# Side-chain substitutions in a nanobody against a winged helix protein

The target was a winged helix DNA-binding domain-containing protein from Polynucleobacter, possibly a single domain of it: MGNTYLRFFRLMSAINNPAFPTLDDTSRKILEVVSAEAYLSNRYLTVKQLIEMNALGSKANLHSRLLGLVESGYIKLVPQSDARYKDIIPTAKTKKYFDTLSKAIKKSLEA

The starting nanobody, numbered sequentially along its chain: QVQLQESGGGLVQAGGSLRLSCAASGNIDNFGSPGWYRQAPGKEREFVAAINVFDRTRYADSVKGRFTISRDNAKNTVYLQMNSLKPEDTAVYYCASERGRYWGQGTQVTVSS

Predicted complex (target, then binder):
Amino acid sequence: MGNTYLRFFRLMSAINNPAFPTLDDTSRKILEVVSAEAYLSNRYLTVKQLIEMNALGSKANLHSRLLGLVESGYIKLVPQSDARYKDIIPTAKTKKYFDTLSKAIKKSLEA
Amino acid sequence: QVQLQESGGGLVQAGGSLRLSCAASGNIDNFGSPGWYRQAPGKEREFVAAINVFDRTRYADSVKGRFTISRDNAKNTVYLQMNSLKPEDTAVYYCASERGRYWGQGTQVTVSS
């Protein structure tokens, strides 16, 4: 079995897949974390829960990146009944993003 | 800005089936995580089912195993297949998005004994 990660990296590189959107590292990590919670646990993280994840970055930086993801159409911030809490809801654009990654991973395993 | 239109309600005998549809129009990028709610006369609106963007589903305990939520992204439509209907399922069924931020007008389901 060859190096699946390096094949995957090559498939997703800007040279080989220029149409695939490029996210900065922090924004990508946020999108991964919120999407994994929705997919694996069938729950949405709140803005408060995310910005308190110190391993991802400072609260201010995480909040700024969340707003960038809203602007880019990857997530929506939807108030709960108690409007102090907002759910982070991935959009169809986010699903497409991870579907593209999943196809590339599958292709990397097959080679 | 999302408009939701339910259809498929009606009168059905106990044990029967109905399929509800919810068509979304307008800015469909905001449709997100649609769900079904219902309200029986004199009762509060209650959660029935929801489906998220990754097709993960949730159901109220009272409908698990009998109801199935699904979506057709090409038609921007969400469905609720209701099988083994009981008189207790009689209610107005509402389609909603994002935890009830947008609501349809509702469709009546009546299950006779």

All structures and changes in binding described here were computed, not measured.

Trial 1. Three substitutions, N to D at position 30 and F to M at position 31 in CDR1, and R to D at position 99 in CDR3, improved predicted binding. Binder R99 had formed a salt bridge with target D87, whereas D99 paired with target K76 and lay against V78. Positions 30 and 31 kept their backbone hydrogen bond and light contact, respectively, with K76. Binder E98 gained a hydrogen bond to target Y44, although D29, S33 and N52 each lost one. Added negative charge may have suited K76, but no substitution could be credited alone. The variant became the parent sequence.

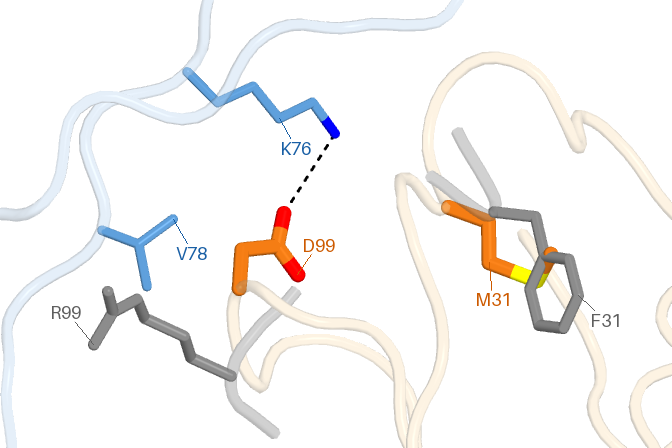
R to D at position 99 and F to M at position 31 near target K76 and V78, with the old binder superimposed on the new pose, old side chains gray, new ones orange and target residues blue. Only one of the repeated predictions is pictured each time, with dashes for its possible hydrogen bonds; only those that persist from model to model count as bonds in the text.

Trial 2. R to T at position 58 in CDR2 greatly reduced predicted binding, and the parent sequence was kept. The variant could not be placed reliably on the target. Binder R58 had only grazed target N42, so its contacts did not explain the loss.

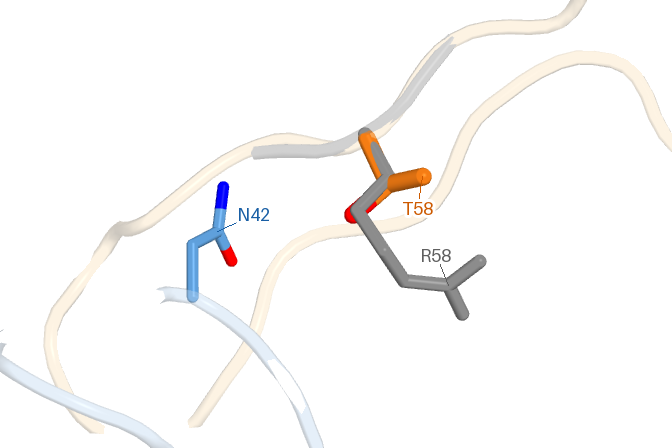
R to T at position 58 beside target N42, superimposed on the parent pose.

Trial 3. With V to S at position 53 in CDR2, the nanobody was expected to be a much weaker binder. Binder V53 had rested against target P90 and T91, and the variant had no dependable pose. Small, polar serine probably could not replace valine's nonpolar contact.

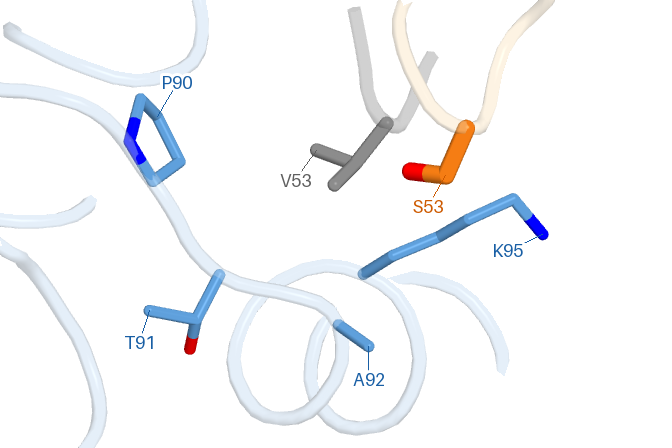
V to S at position 53 near target P90, T91, A92 and K95, superimposed on the parent pose.

Trial 4. D to W at position 29, D to I at position 30 and D to F at position 99 together reduced predicted binding sharply. Binder D29 had lacked a consistent partner, but D30 and D99 had both engaged target K76. No reliable pose remained. Trading acidic residues for hydrophobic bulk may have suited this lysine-bearing surface poorly.

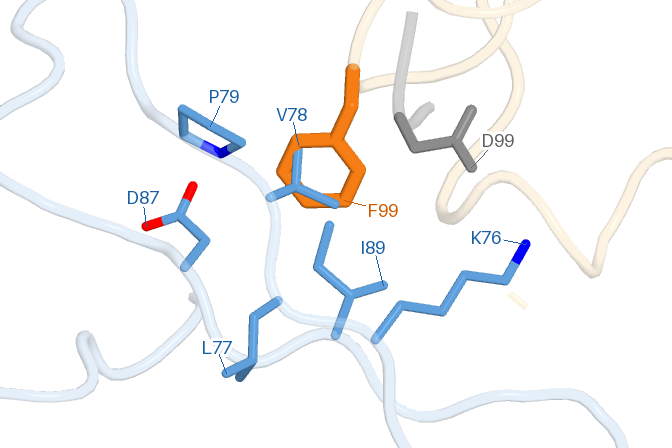
D to F at position 99 near target K76, V78, D87 and I89, superimposed on the parent pose.

Trial 5. D to L at position 30 left predicted binding essentially unchanged, and the parent sequence stayed. Binder L30 made the same backbone hydrogen bond to target K76 as D30 had. A bond through the main chain can survive a change of side chain, which probably explained the tolerance.

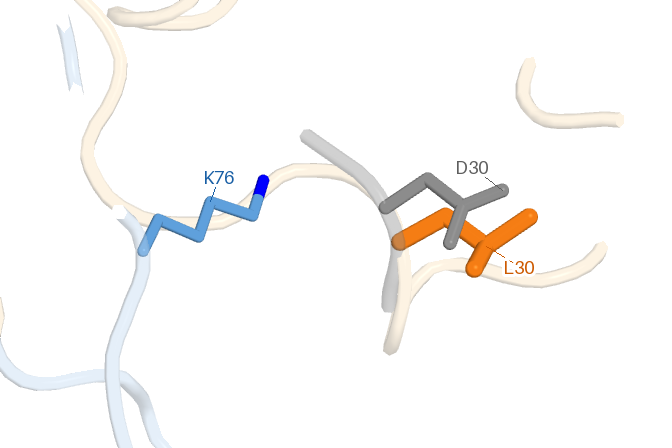
D to L at position 30 beside target K76.

Trial 6. Predicted binding was improved by G to A at position 32 in CDR1, and this substitution was carried forward. Binder G32 had brushed target K76, while A32 lightly touched I89 and T91. Binder D29 gained backbone hydrogen bonds with target A92 and K93 and a salt bridge with K96, although D99 lost its K76 salt bridge and V78 contact. Alanine is less flexible than glycine and may have settled the loop against this target helix.

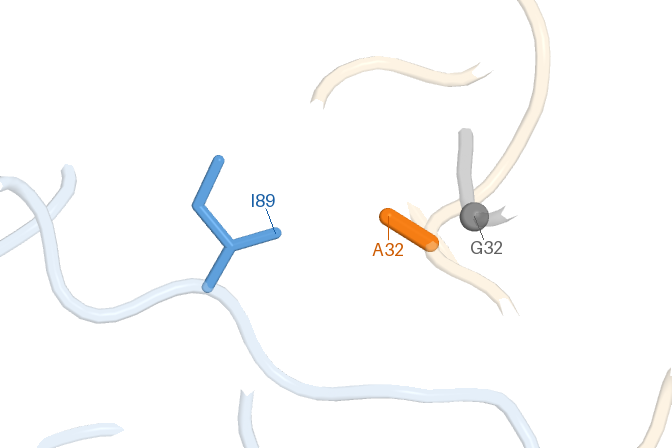
G to A at position 32 beside target I89.

Trial 7. E to L at position 98 in CDR3 gave what was expected to be a far weaker binder. Binder E98 had lain against target Y44 and hydrogen-bonded to it, whereas L98 contacted I89 instead. Leucine cannot accept a bond from the tyrosine hydroxyl, and its nonpolar contact apparently did not compensate.

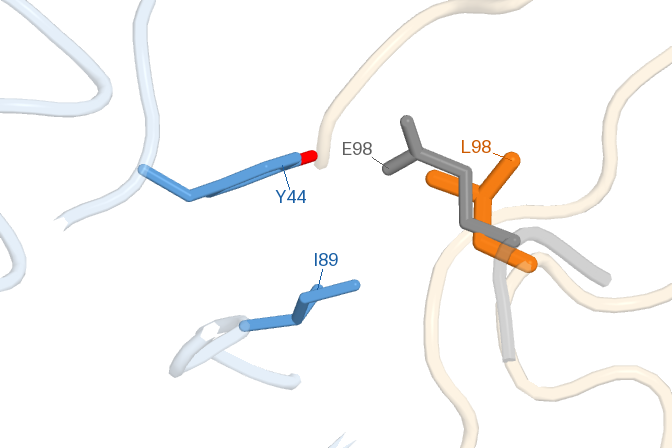
E to L at position 98 near target Y44 and I89.

Trial 8. D to N at position 99 reduced predicted binding. Binder D99 had rested against target K76, but neutral N99 hydrogen-bonded to D87. Binder S33 bonded to target Y44 and E98 paired with K76, while D29 lost its links to A92, K93 and K96. The charge at position 99 may therefore have helped to orient the whole nanobody.

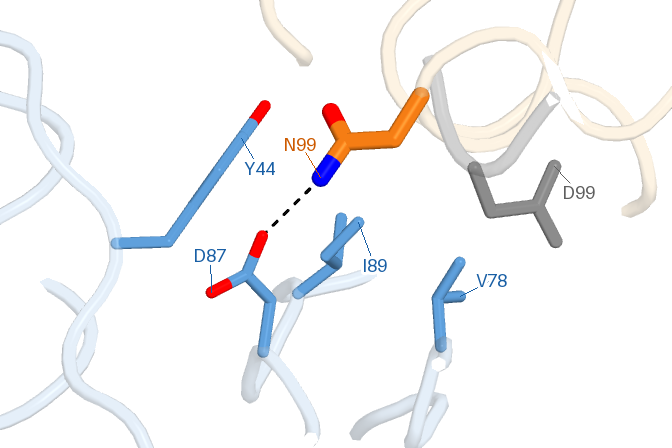
D to N at position 99 near target Y44, V78, D87 and I89, with the old binder superimposed on the new pose.

Trial 9. S to G at position 33 in CDR1 improved predicted binding and joined the parent sequence. Neither residue held a lasting contact with the target, so the effect was probably indirect, perhaps through backbone freedom. Binder D30 exchanged its backbone bond to target K76 for a salt bridge, N52 gained contact with Y44, and V53 with A92. Binder D29 lost its backbone bond to A92.

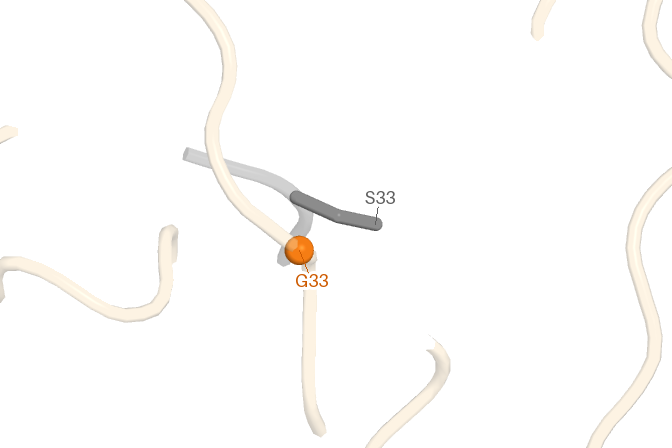
S to G at position 33, with no target residue close enough to be drawn.

Trial 10. Combining M to F at position 31, V to T at position 53 and T to I at position 57 greatly reduced predicted binding. Binder positions 31 and 57 kept their backbone bonds to target A92 and N42. Binder T53 hydrogen-bonded to the target P90 backbone but gave up valine's nonpolar contacts with P90 and A92, and N52 lost contact with Y44. Polarity at position 53 was a plausible cause, as in trial 3, but was not tested alone here.

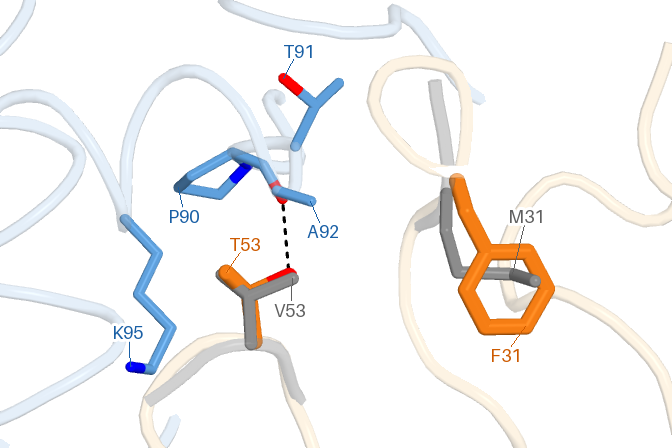
V to T at position 53 and M to F at position 31 near target P90, T91, A92 and K95.

Trial 11. After F to Y at position 54 in CDR2, the nanobody was expected to be a much weaker binder. Binder F54 had nestled among target S35, A38, Y39, P90 and K95, and the variant had no trustworthy pose. Tyrosine adds only a hydroxyl, which suggested a pocket too tight or too nonpolar to accept one.

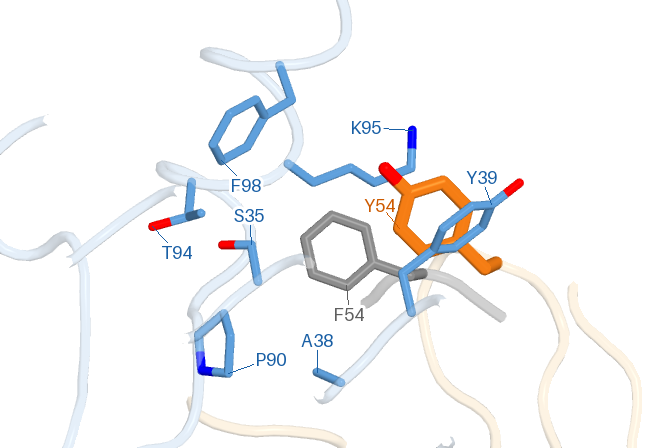
F to Y at position 54 among target S35, A38, Y39, P90 and K95, superimposed on the parent pose.

Trial 12. R to W at position 101 in CDR3 reduced predicted binding. Binder R101 had placed a positive charge near target K76, and W101 found no stable partner. Although that potential repulsion was gone and binder D29 regained its bond to target A92, the D30 salt bridge to K76 and the N52 contact with Y44 were lost. These losses may have outweighed the relief.

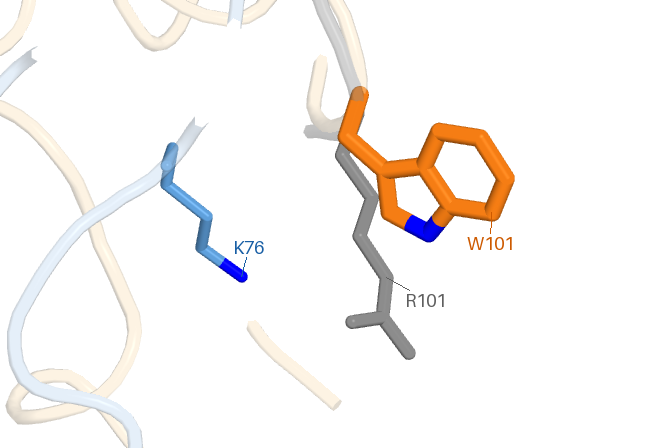
R to W at position 101 near target K76.

Trial 13. Predicted binding was severely reduced by N to M at position 52 in CDR2. Binder N52 had hydrogen-bonded to the backbone of target A38 and lain against Y44. The variant could not be positioned with confidence, probably because methionine is longer and lacks the amide that made this bond.

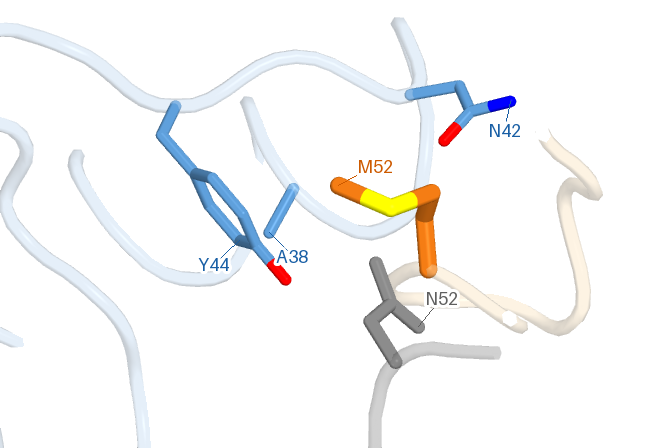
N to M at position 52 near target A38, N42 and Y44, superimposed on the parent pose.

Trial 14. The reversion A to G at position 32 greatly reduced predicted binding. Binder A32 had only skimmed target K76, I89 and P90, and G32 kept no regular contact. With G33 alongside, the loop may have become too flexible, consistent with trial 6.

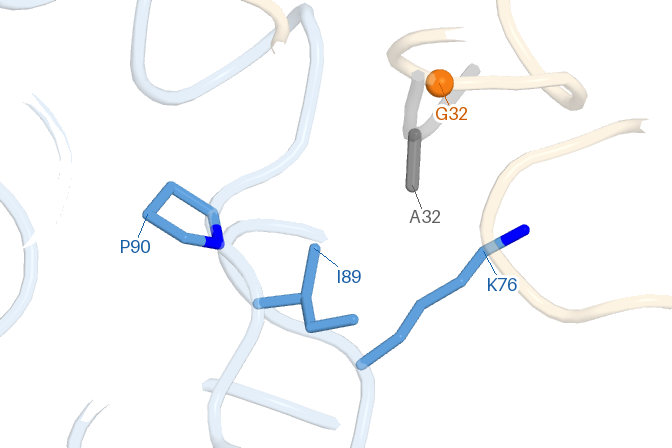
A to G at position 32 near target K76, I89 and P90.

Trial 15. N to Y at position 52 produced a variant expected to be a far weaker binder. No credible pose replaced the one in which binder N52 met target A38 and Y44. Both this result and trial 13 suggested that the site needed a compact polar side chain.

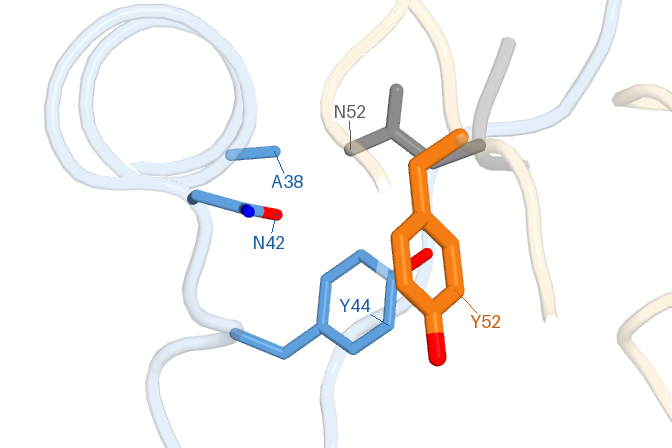
N to Y at position 52 near target A38, N42 and Y44, superimposed on the parent pose.

Trial 16. E to K at position 98 reduced predicted binding markedly. Binder K98 touched target Y44 and I89 and formed a salt bridge with D87, but lacked glutamate's hydrogen bond to Y44. Binder D30 and D99 gained contacts with target K76 and V78, while D29 lost its hold on K93 and K96. As with leucine, the new contacts apparently could not replace the bond to Y44.

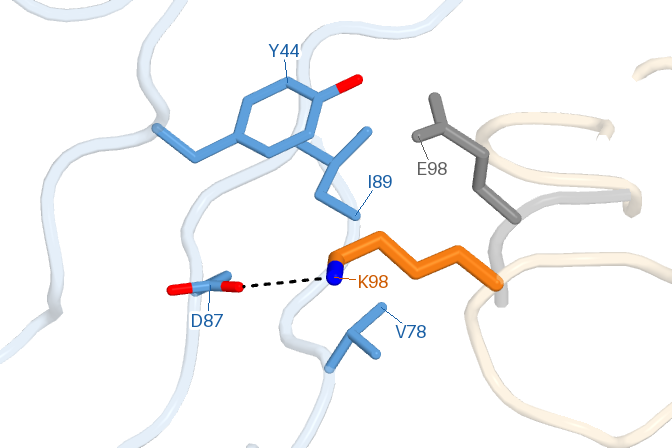
E to K at position 98 near target Y44, V78, D87 and I89.

Trial 17. D to E at position 30, V to I at position 53 and T to A at position 57 jointly reduced predicted binding. Binder E30 touched target G73 in place of the K76 salt bridge, I53 lacked valine's contact with A92, and A57 kept the backbone bond to N42. Binder D29 and A32 gained contacts with target A92 and I89. The longer side chains at positions 30 and 53 may have fitted less well, but their effects could not be separated.

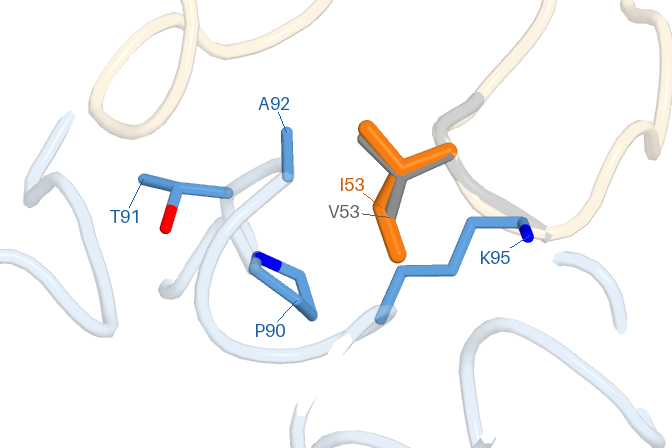
V to I at position 53 near target P90, T91, A92 and K95.

Trial 18. With D to N at position 29, V to A at position 53 and F to Y at position 54, predicted binding was greatly reduced. No reliable pose emerged. The variant lacked the binder charge that had paired with target K96 and altered both nonpolar side chains beside P90 and K95. Y54 alone had caused a large loss in trial 11, so the other substitutions could not be judged.

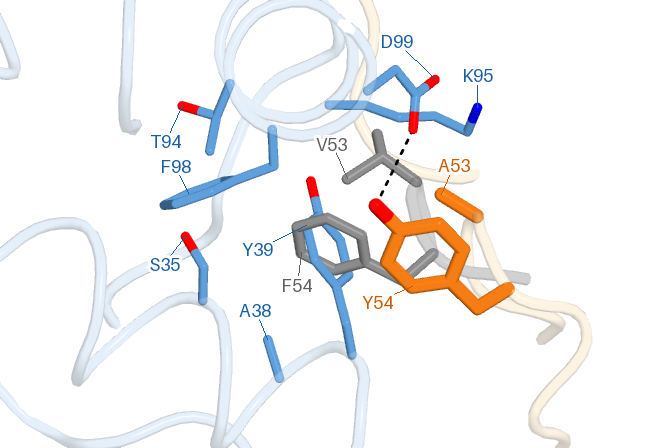
F to Y at position 54 and V to A at position 53 near target S35, A38, Y39, K95 and F98.

The best design came from trial 9 and carried D30, M31, A32, G33 and D99. It had a confidently modelled interface and was expected to be a much stronger binder than the starting nanobody.

Its sequence was: QVQLQESGGGLVQAGGSLRLSCAASGNIDDMAGPGWYRQAPGKEREFVAAINVFDRTRYADSVKGRFTISRDNAKNTVYLQMNSLKPEDTAVYYCASEDGRYWGQGTQVTVSS

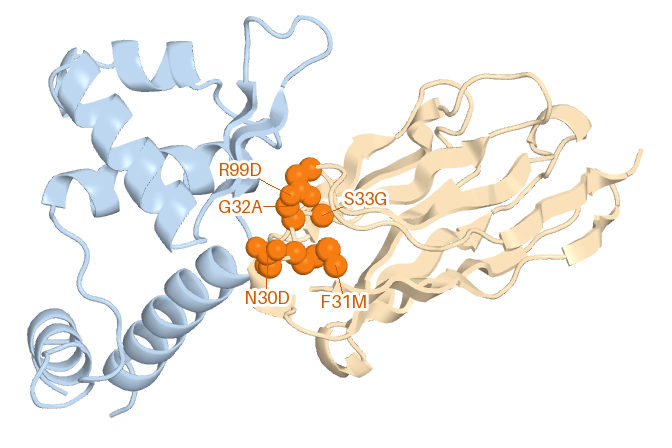
The final complex, with the target pale blue, the binder pale orange and side chains that differ from the start shown as orange spheres.

Against this target, the predictions favored a closely fitted CDR2. Binder F54 occupied the pocket lined by target S35, A38, Y39, P90 and K95, V53 covered P90 to A92 and K95, and the small amide of N52 bonded to the A38 backbone. Binder R56 and the T57 backbone added hydrogen bonds to target Y39 and N42, and R58 was worth keeping for reasons the contacts did not reveal.

Around this core, the predictions favored acidic binder residues: E98 for target Y44, D99 for K76 and D29 for K96, though D29 was never tested alone. Binder D30 also paired with K76, but leucine had been tolerated there in an earlier parent sequence. In CDR1, alanine at position 32 and glycine at position 33 were preferred, probably for their effect on loop shape. The changes to avoid were larger side chains at binder position 52, polar ones at 53, tyrosine at 54, tryptophan at 101 and loss of negative charge at 98 or 99.